# Shaping a minibinder against a GCN5-related N-acetyltransferase

An arginine, long and positively charged, stood on a strand beside the largely nonpolar patch that concerns us here. The target was a GCN5-related N-acetyltransferase from Bacillota, and the binder was a helical protein of 64 residues. All structures and binding changes were computed, not measured.

Target sequence: MNENYRIARLNIDSIKKYGALDLVWKIFEEFEAPDYPDEGIEEFRKFLDFETIKQKISRNEMFFWGCFSGDAIVGVIAARQPCHISLLFVNKEHHRRGIGRELFHTVTSFYAAAGIHQEITVHSSPYAVEVYHKLGFVDTDTEQLLNGIRFTPMKYILR

Starting binder, the first lead: RFPGEAFLLYAEREDKKGNASEEQKEVFREAVKVYEEAQKNGTDPRSKMFQLYVKYVEIGERNQ

The two are predicted to dock like this:
């Protein structure tokens, strides 16, 4: 990762302050949403509702990290219990800088240090499958269809 | 390995180095008790141990 970037755990205040959810929505709307049915887009919008996210963070049901370039948030990863990647989004202007890999490695380190979970799972969109394979994920089933949303379930073994 | 062993070993090392706050030491002692009670009773400590791990980490983040 370029030395001008830093990664930090986000709390409720910093999610709001830096617009982490707005960044995720903006990237999703421009690049991911065109391949989703309307019901899938609405489900994702509901998932990103701030009050819903706030409650999940308060209950330790979800954890967020952001990648920063100066004072601007340029990437976000989130995980939910028991040990599942809920989202991983990087501003396209900052792609190919290792930001996604460093965000993911921050999550693996967090869970590995606990020594509770043996694997991290994800439901990958069709476009992200190669990204997760390069990160070391393997498929656990074929592509699924649920409520019009296509995803491939995958896992990563924690070391 | 048992669930939470990595956390317990890490917290023990930080305590020996003098890096743990008093609040972190209390969380560590609670984590040890949770683990020992779970082994005695044959119950699953993973949920409570993870909660204590998160608390331990958050205390450390506040102190930086």
């Amino acid at each position: 990762m370029n030395e001008n970037y830093r990664i930090a755990r986000l709390n409720i205040d910093s999610i709001k302050k830096y617009g982490a959810l707005d960044l995720v929505w903006k990237i999703f709307e421009e690049f991911e949403a065109p391949d989703y049915p309307d019901e899938g887009i609405e489900e994702f919008r509901k998932f990103l509702d701030f009050e819903t996210i706030k409650q999940k963070i308060s209950r330790n049901e979800m954890f967020f990290w952001g990648c920063f370039s100066g004072d601007a948030i340029v990437g976000v990863i989130a995980a939910r219990q028991p040990c599942h990647i809920s989202l991983l989004f990087v501003n396209k202007e900052h792609h190919r800088r290792g930001i996604g890999r460093e965000l993911f490695h921050t999550v693996t380190s967090f869970y590995a240090a606990a020594g509770i979970h043996q694997e991290i799972t994800v439901h990958s969109s069709p476009y992200a499958v190669e990204v997760y394979h390069k990160l070391g994920f393997v498929d656990t089933d074929t592509e699924q269809l649920l409520n019009g949303i296509r995803f491939t379930p995958m896992k990563y073994i924690l070391r | 390995r048992f669930p939470g062993e990595a956390f317990l070993l890490y917290a023990e090392r930080e305590d020996k180095k003098g890096n743990a706050s008093e609040e972190q030491k209390e969380v560590f002692r609670e984590a040890v008790k949770v683990y020992e009670e779970a082994q005695k009773n044959g119950t699953d400590p993973r949920s409570k141990m993870f909660q204590l791990y998160v608390k331990y980490v958050e205390i450390g983040e506040r102190n930086q």

The binder's third helix lay across the site. Its Phe50 nestled among the target's Phe63, Gln81, Phe110, Tyr111, Ala114, Ile116 and His117, flanked by the binder's Arg46, Tyr53 and Val54. Farther along, Glu58 and Glu61 formed salt bridges to that target arginine, Arg9. Near the binder's N-terminus, Gly4 and Phe7 made backbone hydrogen bonds to the target's Gly115 and Ala113, respectively.

Every edit below was made in the binder, starting from the current lead.

## 1. Phe50→Leu + Val57→Ile

Once Phe50→Leu + Val57→Ile was introduced, the predicted interaction weakened sharply. Leucine still reached the target's Phe63, Gln81, Tyr111 and Ile116, but lost Phe110, Ala114 and His117. Ile57 gave up valine's faint touch on target Arg9. New contacts formed elsewhere, yet both N-terminal backbone hydrogen bonds disappeared. The likeliest reading was that leucine could not span a pocket suited to an aromatic ring.

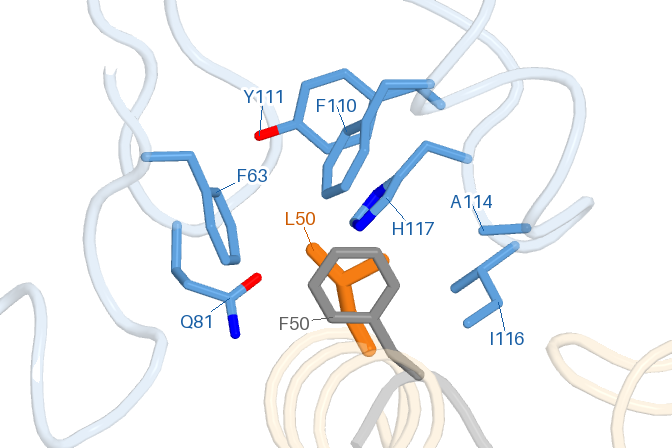
Phe50→Leu, with the old side chain gray, the new one orange and target residues, including Phe63, Phe110 and Ile116, blue. In every panel, a dashed line is a polar contact in that particular model; the description keeps to bonds found in a majority of the models.

## 2. Gly4→Ala + Tyr53→Phe

Consider Gly4→Ala + Tyr53→Phe, which greatly worsened predicted binding. The binder could no longer be placed reliably. In the current lead, Gly4 bonded to target Gly115, and Tyr53 to the backbone of target Phe110. Alanine restricts a loop's backbone, while phenylalanine lacks tyrosine's hydroxyl, and this variant alone could not tell us which mattered.

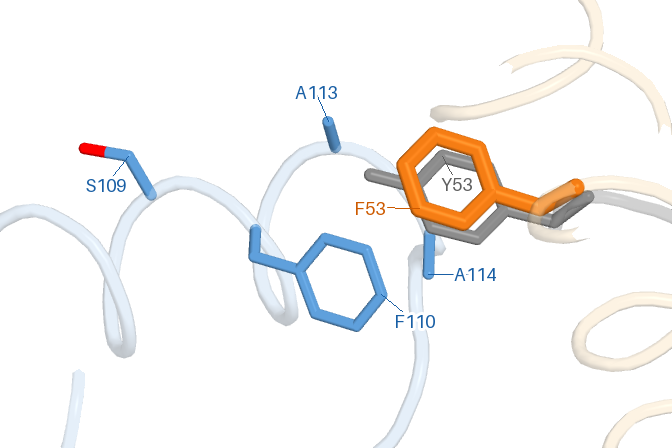
Tyr53→Phe beside the target's Phe110, Ala113 and Ala114.

## 3. Pro3→Met + Glu58→Val

Here is what Pro3→Met + Glu58→Val did: it lowered predicted affinity. Methionine only grazed the target's Gly115 and Ile116, as proline had. Valine reduced the salt bridge with target Arg9 to a passing contact. Leaving that arginine with one less polar partner may have outweighed the contacts gained by the binder's Phe2 and Val54.

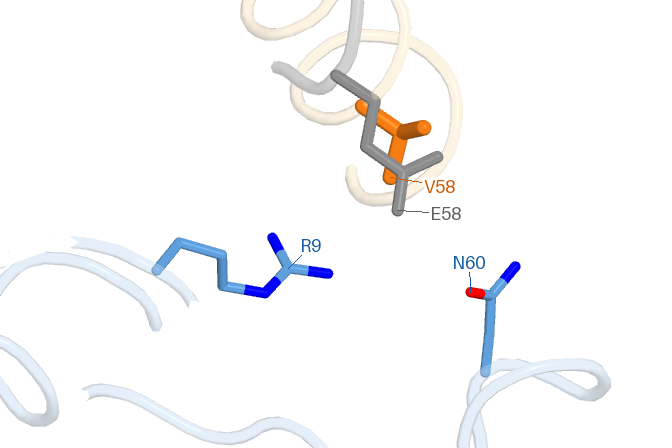
Glu58→Val beside the target's Arg9 and Asn60.

## 4. Glu5→Arg + Glu61→Arg

Following Glu5→Arg + Glu61→Arg, the binder was predicted to bind far less tightly. Position 5 had no lasting target contact either way. At 61, a salt bridge gave way to a positive charge lying against the target's positive Arg9, so repulsion was the natural suspect. The binder's Phe7 also lost its backbone hydrogen bond.

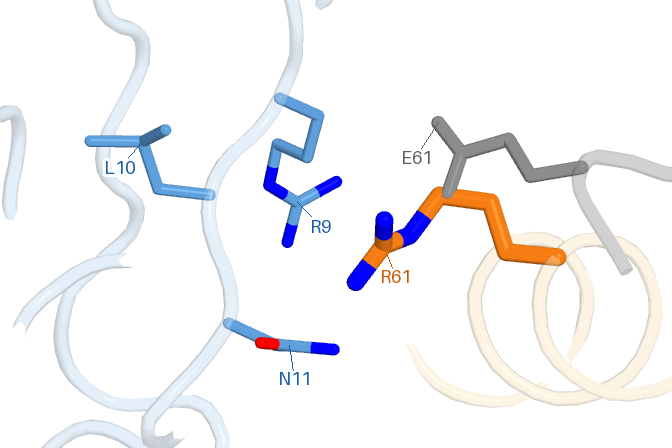
Glu61→Arg near the target's Arg9, Leu10 and Asn11.

## 5. Pro3→Tyr + Val54→Lys

With Pro3→Tyr + Val54→Lys applied, binding was expected to be greatly reduced. No dependable arrangement of the complex emerged. Val54 had rested on the target's Phe63, and lysine would bring a charge to that nonpolar spot, not far from target Arg9. Replacing the rigid proline with bulky tyrosine could also have disturbed the binder's loop.

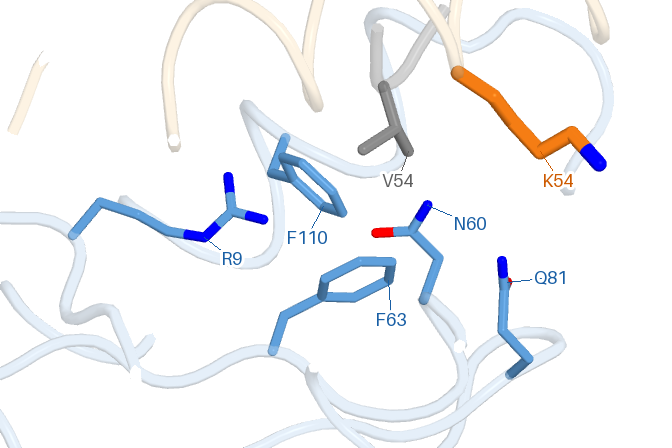
Val54→Lys near the target's Arg9, Phe63 and Phe110.

## 6. Ala6→Tyr + Tyr53→Pro

For this complex, Ala6→Tyr + Tyr53→Pro was a strongly affinity-reducing change in the prediction. The binder's position became uncertain. Proline removed the ring that had covered the target's Phe110, Ala113 and Ala114, and it tends to break helices. Tyrosine, meanwhile, added bulk where Ala6 had skimmed target residues Ala112 to Gly115. Either could have been enough.

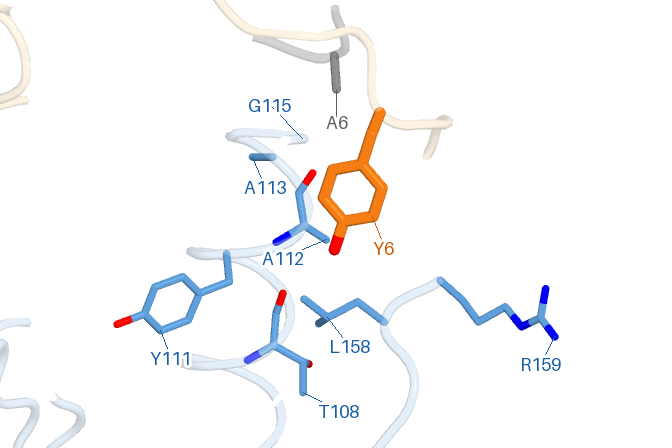
Ala6→Tyr, with the variant laid onto the earlier design's pose, near the target's Tyr111, Ala112, Ala113 and Gly115.

## 7. Ala6→Tyr + Glu61→Trp

Once Ala6→Tyr + Glu61→Trp was introduced, the modelled interaction became much weaker. Again the complex had no trustworthy geometry. Tryptophan could not reproduce glutamate's salt bridge to target Arg9. Tyr6 had now appeared in two poor variants, which suggested crowding at the end of the target's helix, though each time its companion edit was also suspect.

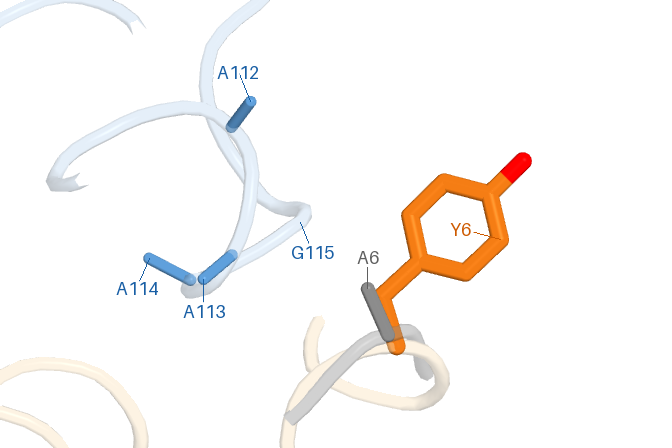
Ala6→Tyr beside the target's Ala112, Ala113, Ala114 and Gly115.

## 8. Arg46→Glu + Val54→Ala

Consider Arg46→Glu + Val54→Ala, which made predicted binding far worse. The binder found no convincing placement. Arg46 had leaned on the target's Ile116, and Val54 on its Phe63. Both replacements were shorter, and one reversed a charge, so the pair plausibly stripped away support on either side of the binder's Phe50.

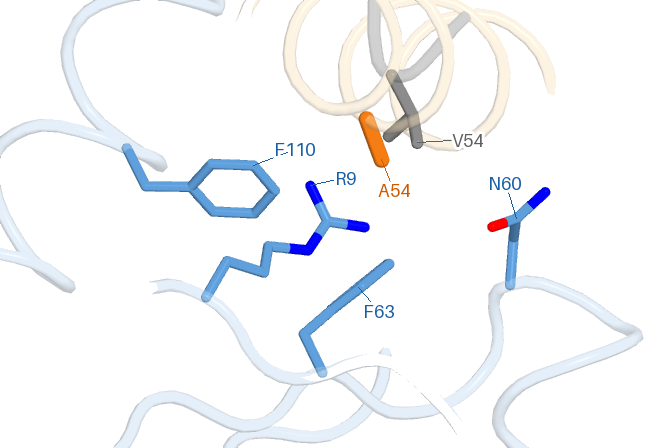
Val54→Ala near the target's Asn60, Phe63 and Phe110.

## 9. Val54→Glu + Val57→Trp

Here is what Val54→Glu + Val57→Trp did: it lowered computed affinity steeply. How the two proteins met was left unresolved. Glutamate put a carboxylate where valine had touched the target's Phe63, and charged groups are costly to bury. Tryptophan may also have been too large for a position that had only brushed target Arg9.

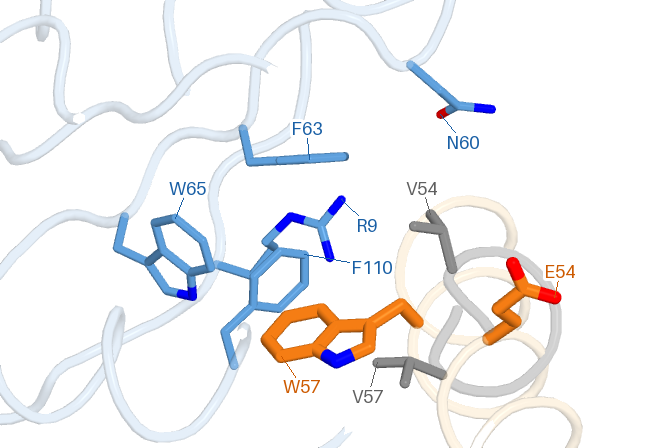
Val54→Glu + Val57→Trp near the target's Arg9, Phe63, Trp65 and Phe110.

## 10. Tyr53→Phe + Glu58→Ser

Following Tyr53→Phe + Glu58→Ser, the binder was predicted to bind more tightly, and this variant became the current lead. Phe53 lost the hydrogen bond but still covered the target's Phe110, Ala113 and Ala114. Ser58 traded the salt bridge to target Arg9 for a hydrogen bond, and the binder's Gln51 gained one to target Asn60.

Neither edit could claim the credit alone. Still, the hydroxyl at 53 appeared dispensable, which shifted suspicion in variant 2 toward Gly4→Ala.

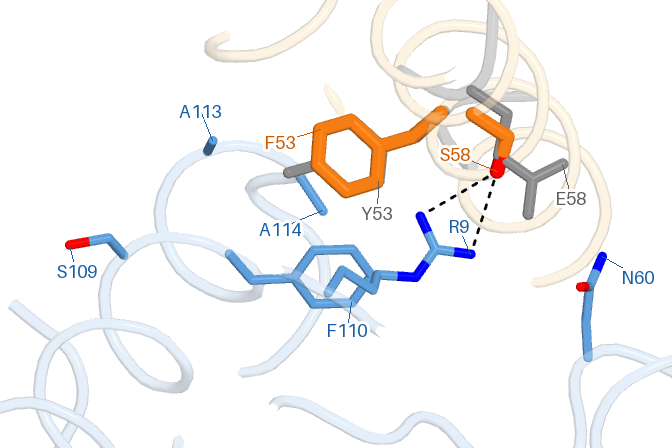
Tyr53→Phe + Glu58→Ser with the target's Arg9, Asn60, Phe110, Ala113 and Ala114.

## 11. Pro3→Leu + Glu61→Tyr

With Pro3→Leu + Glu61→Tyr applied, predicted binding was greatly reduced. The complex could not be modelled with confidence. Glu61 had both lain against target Arg9 and paired with its charge, and tyrosine, like arginine and tryptophan before it, offered no negative charge. Losing Pro3, at the fringe of the interface, may have contributed too.

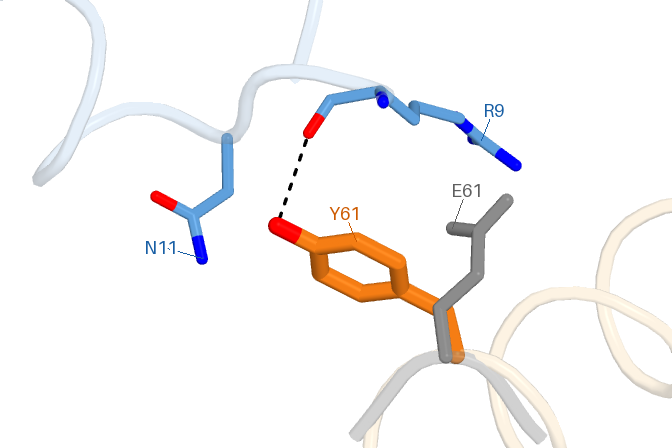
Glu61→Tyr near the target's Arg9 and Asn11.

## 12. Gln51→Leu + Ser58→Glu

For this complex, Gln51→Leu + Ser58→Glu was predicted to be an affinity-reducing change. Leucine touched the target's Asn60 but could not hydrogen-bond to it. Glu58 restored its salt bridge to target Arg9, while the binder's Glu61 lost its close packing against that arginine. An extra salt bridge was thus no guarantee of gain; perhaps the smaller serine left Glu61 more room, or perhaps the glutamine's bond mattered more.

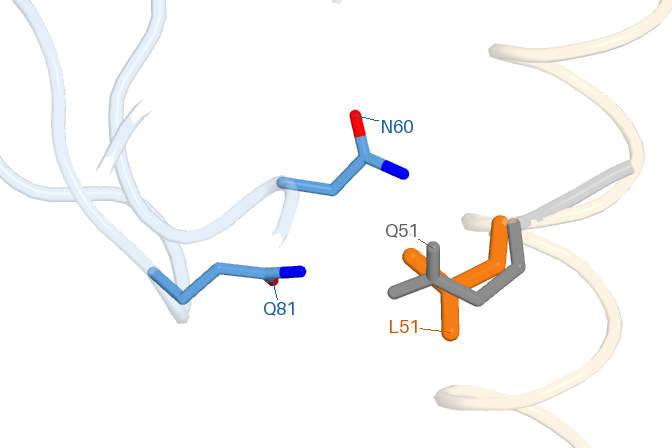
Gln51→Leu beside the target's Asn60 and Gln81.

## 13. Arg46→Trp + Phe53→Ile

Once Arg46→Trp + Phe53→Ile was introduced, the computed interaction weakened drastically. No reliable binding geometry remained. Isoleucine kept position 53 nonpolar, but probably could not cover the target's Phe110, Ala113 and Ala114 as a flat ring had. Tryptophan, in turn, replaced a flexible chain beside target Ile116 with rigid bulk.

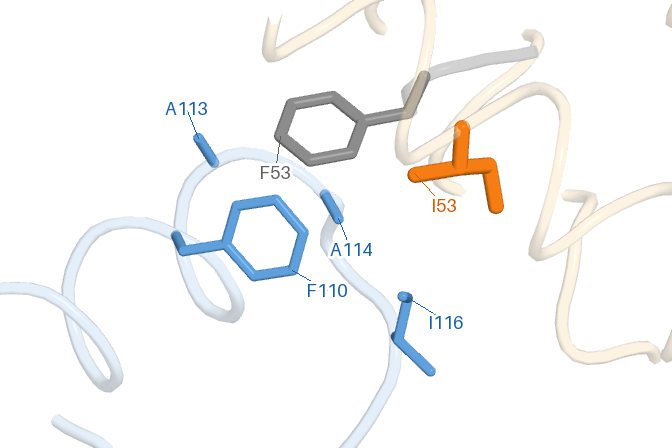
Phe53→Ile near the target's Phe110, Ala113, Ala114 and Ile116.

## 14. Arg46→Lys + Val54→Ile

Consider Arg46→Lys + Val54→Ile, which left predicted binding about the same. Lysine lay against the target's Ile116 as arginine had, while isoleucine kept the contact with target Phe63 and also reached Asn60. Each preserved its position's character, long and positive at 46, branched and nonpolar at 54, which probably explained the tolerance. The current lead stayed.

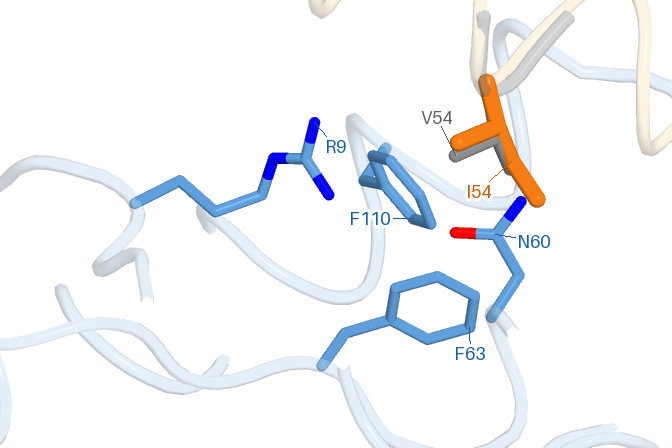
Val54→Ile near the target's Asn60, Phe63 and Phe110.

## 15. Ala6→Thr + Gln39→Arg

Here is what Ala6→Thr + Gln39→Arg did: it raised predicted affinity, and both edits were carried forward. Where alanine had merely skimmed the target, threonine settled against its Ala113. A modest increase in size seemed to suit a space that tyrosine may have overfilled. Position 39, on the second helix, made no lasting target contact before or after, though an indirect contribution could not be excluded.

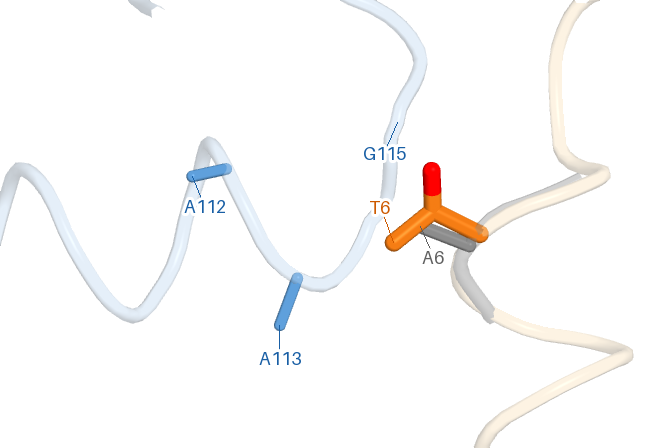
Ala6→Thr beside the target's Ala112, Ala113 and Gly115.

## 16. Phe2→Arg + Tyr10→Gly

Following Phe2→Arg + Tyr10→Gly, the binder was expected to bind more tightly, and the variant became the current lead. Neither aromatic residue had steadily touched the target. Arg2 just grazed target Gly115, and Gly10 stayed out of contact. The contacts did not explain this gain.

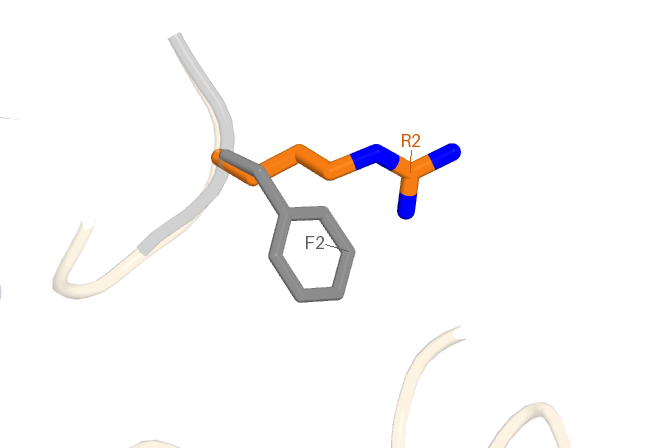
Phe2→Arg, with no target residue close enough to be drawn.

## 17. Phe7→Leu + Arg46→Ile

With Phe7→Leu + Arg46→Ile applied, modelled binding was sharply reduced. Leu7 touched the target's Ala114 and Ile116 but lost the backbone hydrogen bond to Ala113, and Ile46 scarcely reached target Ile116. The binder's Gly4 lost its hydrogen bond, Thr6 shifted from target Ala113 to Gly115, and Phe50 lost target Tyr111. Together, these side-chain edits seemed to have nudged the backbones out of alignment.

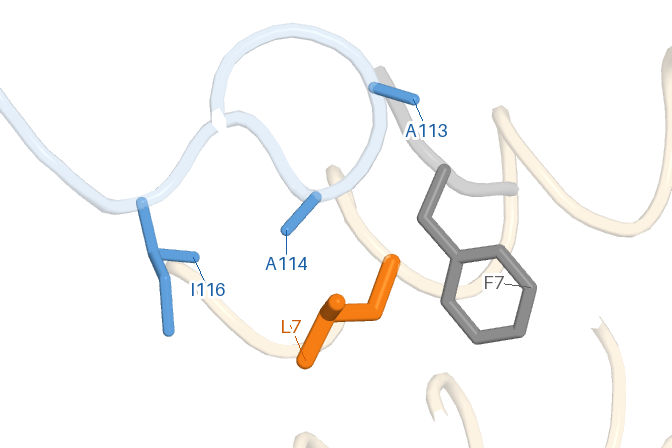
Phe7→Leu beside the target's Ala113, Ala114 and Ile116.

## The resulting design

The best design was variant 16, carrying Phe2→Arg + Ala6→Thr + Tyr10→Gly + Gln39→Arg + Tyr53→Phe + Glu58→Ser. It was predicted to bind far better than the starting binder, through a confidently modelled interface.

Final sequence: RRPGETFLLGAEREDKKGNASEEQKEVFREAVKVYEEARKNGTDPRSKMFQLFVKYVSIGERNQ

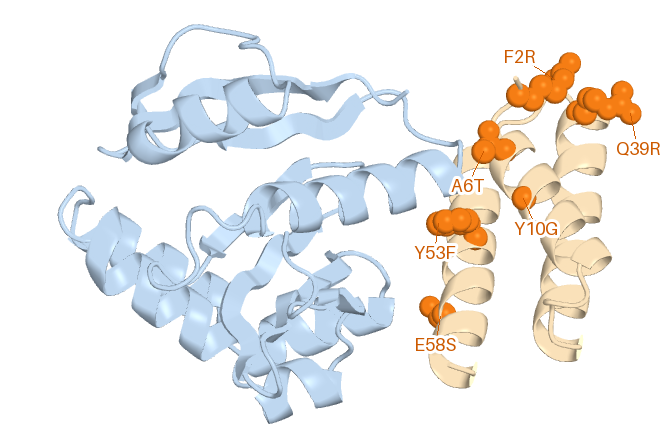
The whole final complex, with the target pale blue, the binder pale orange and side chains that differ from the start as orange spheres.

## What this target wants

Because edits came in pairs, these preferences remained inferences. The predictions favored an aromatic center: the binder's Phe50 in the pocket around the target's Phe63, Tyr111 and Ile116, and Phe53 over the target's Phe110, Ala113 and Ala114. Beside them, they favored valine or isoleucine at binder position 54, against target Phe63, and arginine or lysine at 46, along target Ile116.

Facing target Arg9, they favored glutamate at binder position 61 and a small polar serine at 58, with Gln51 available to hydrogen-bond to target Asn60. At the end of the target's helix, they favored keeping the binder's Gly4 and Phe7 with their backbone hydrogen bonds, alongside Pro3 and a modestly sized Thr6.

The predictions argued against replacing the central rings with nonaromatic residues, shrinking or charging binder position 54, putting a large ring at 6 or 46, and giving up the negative charge at 61.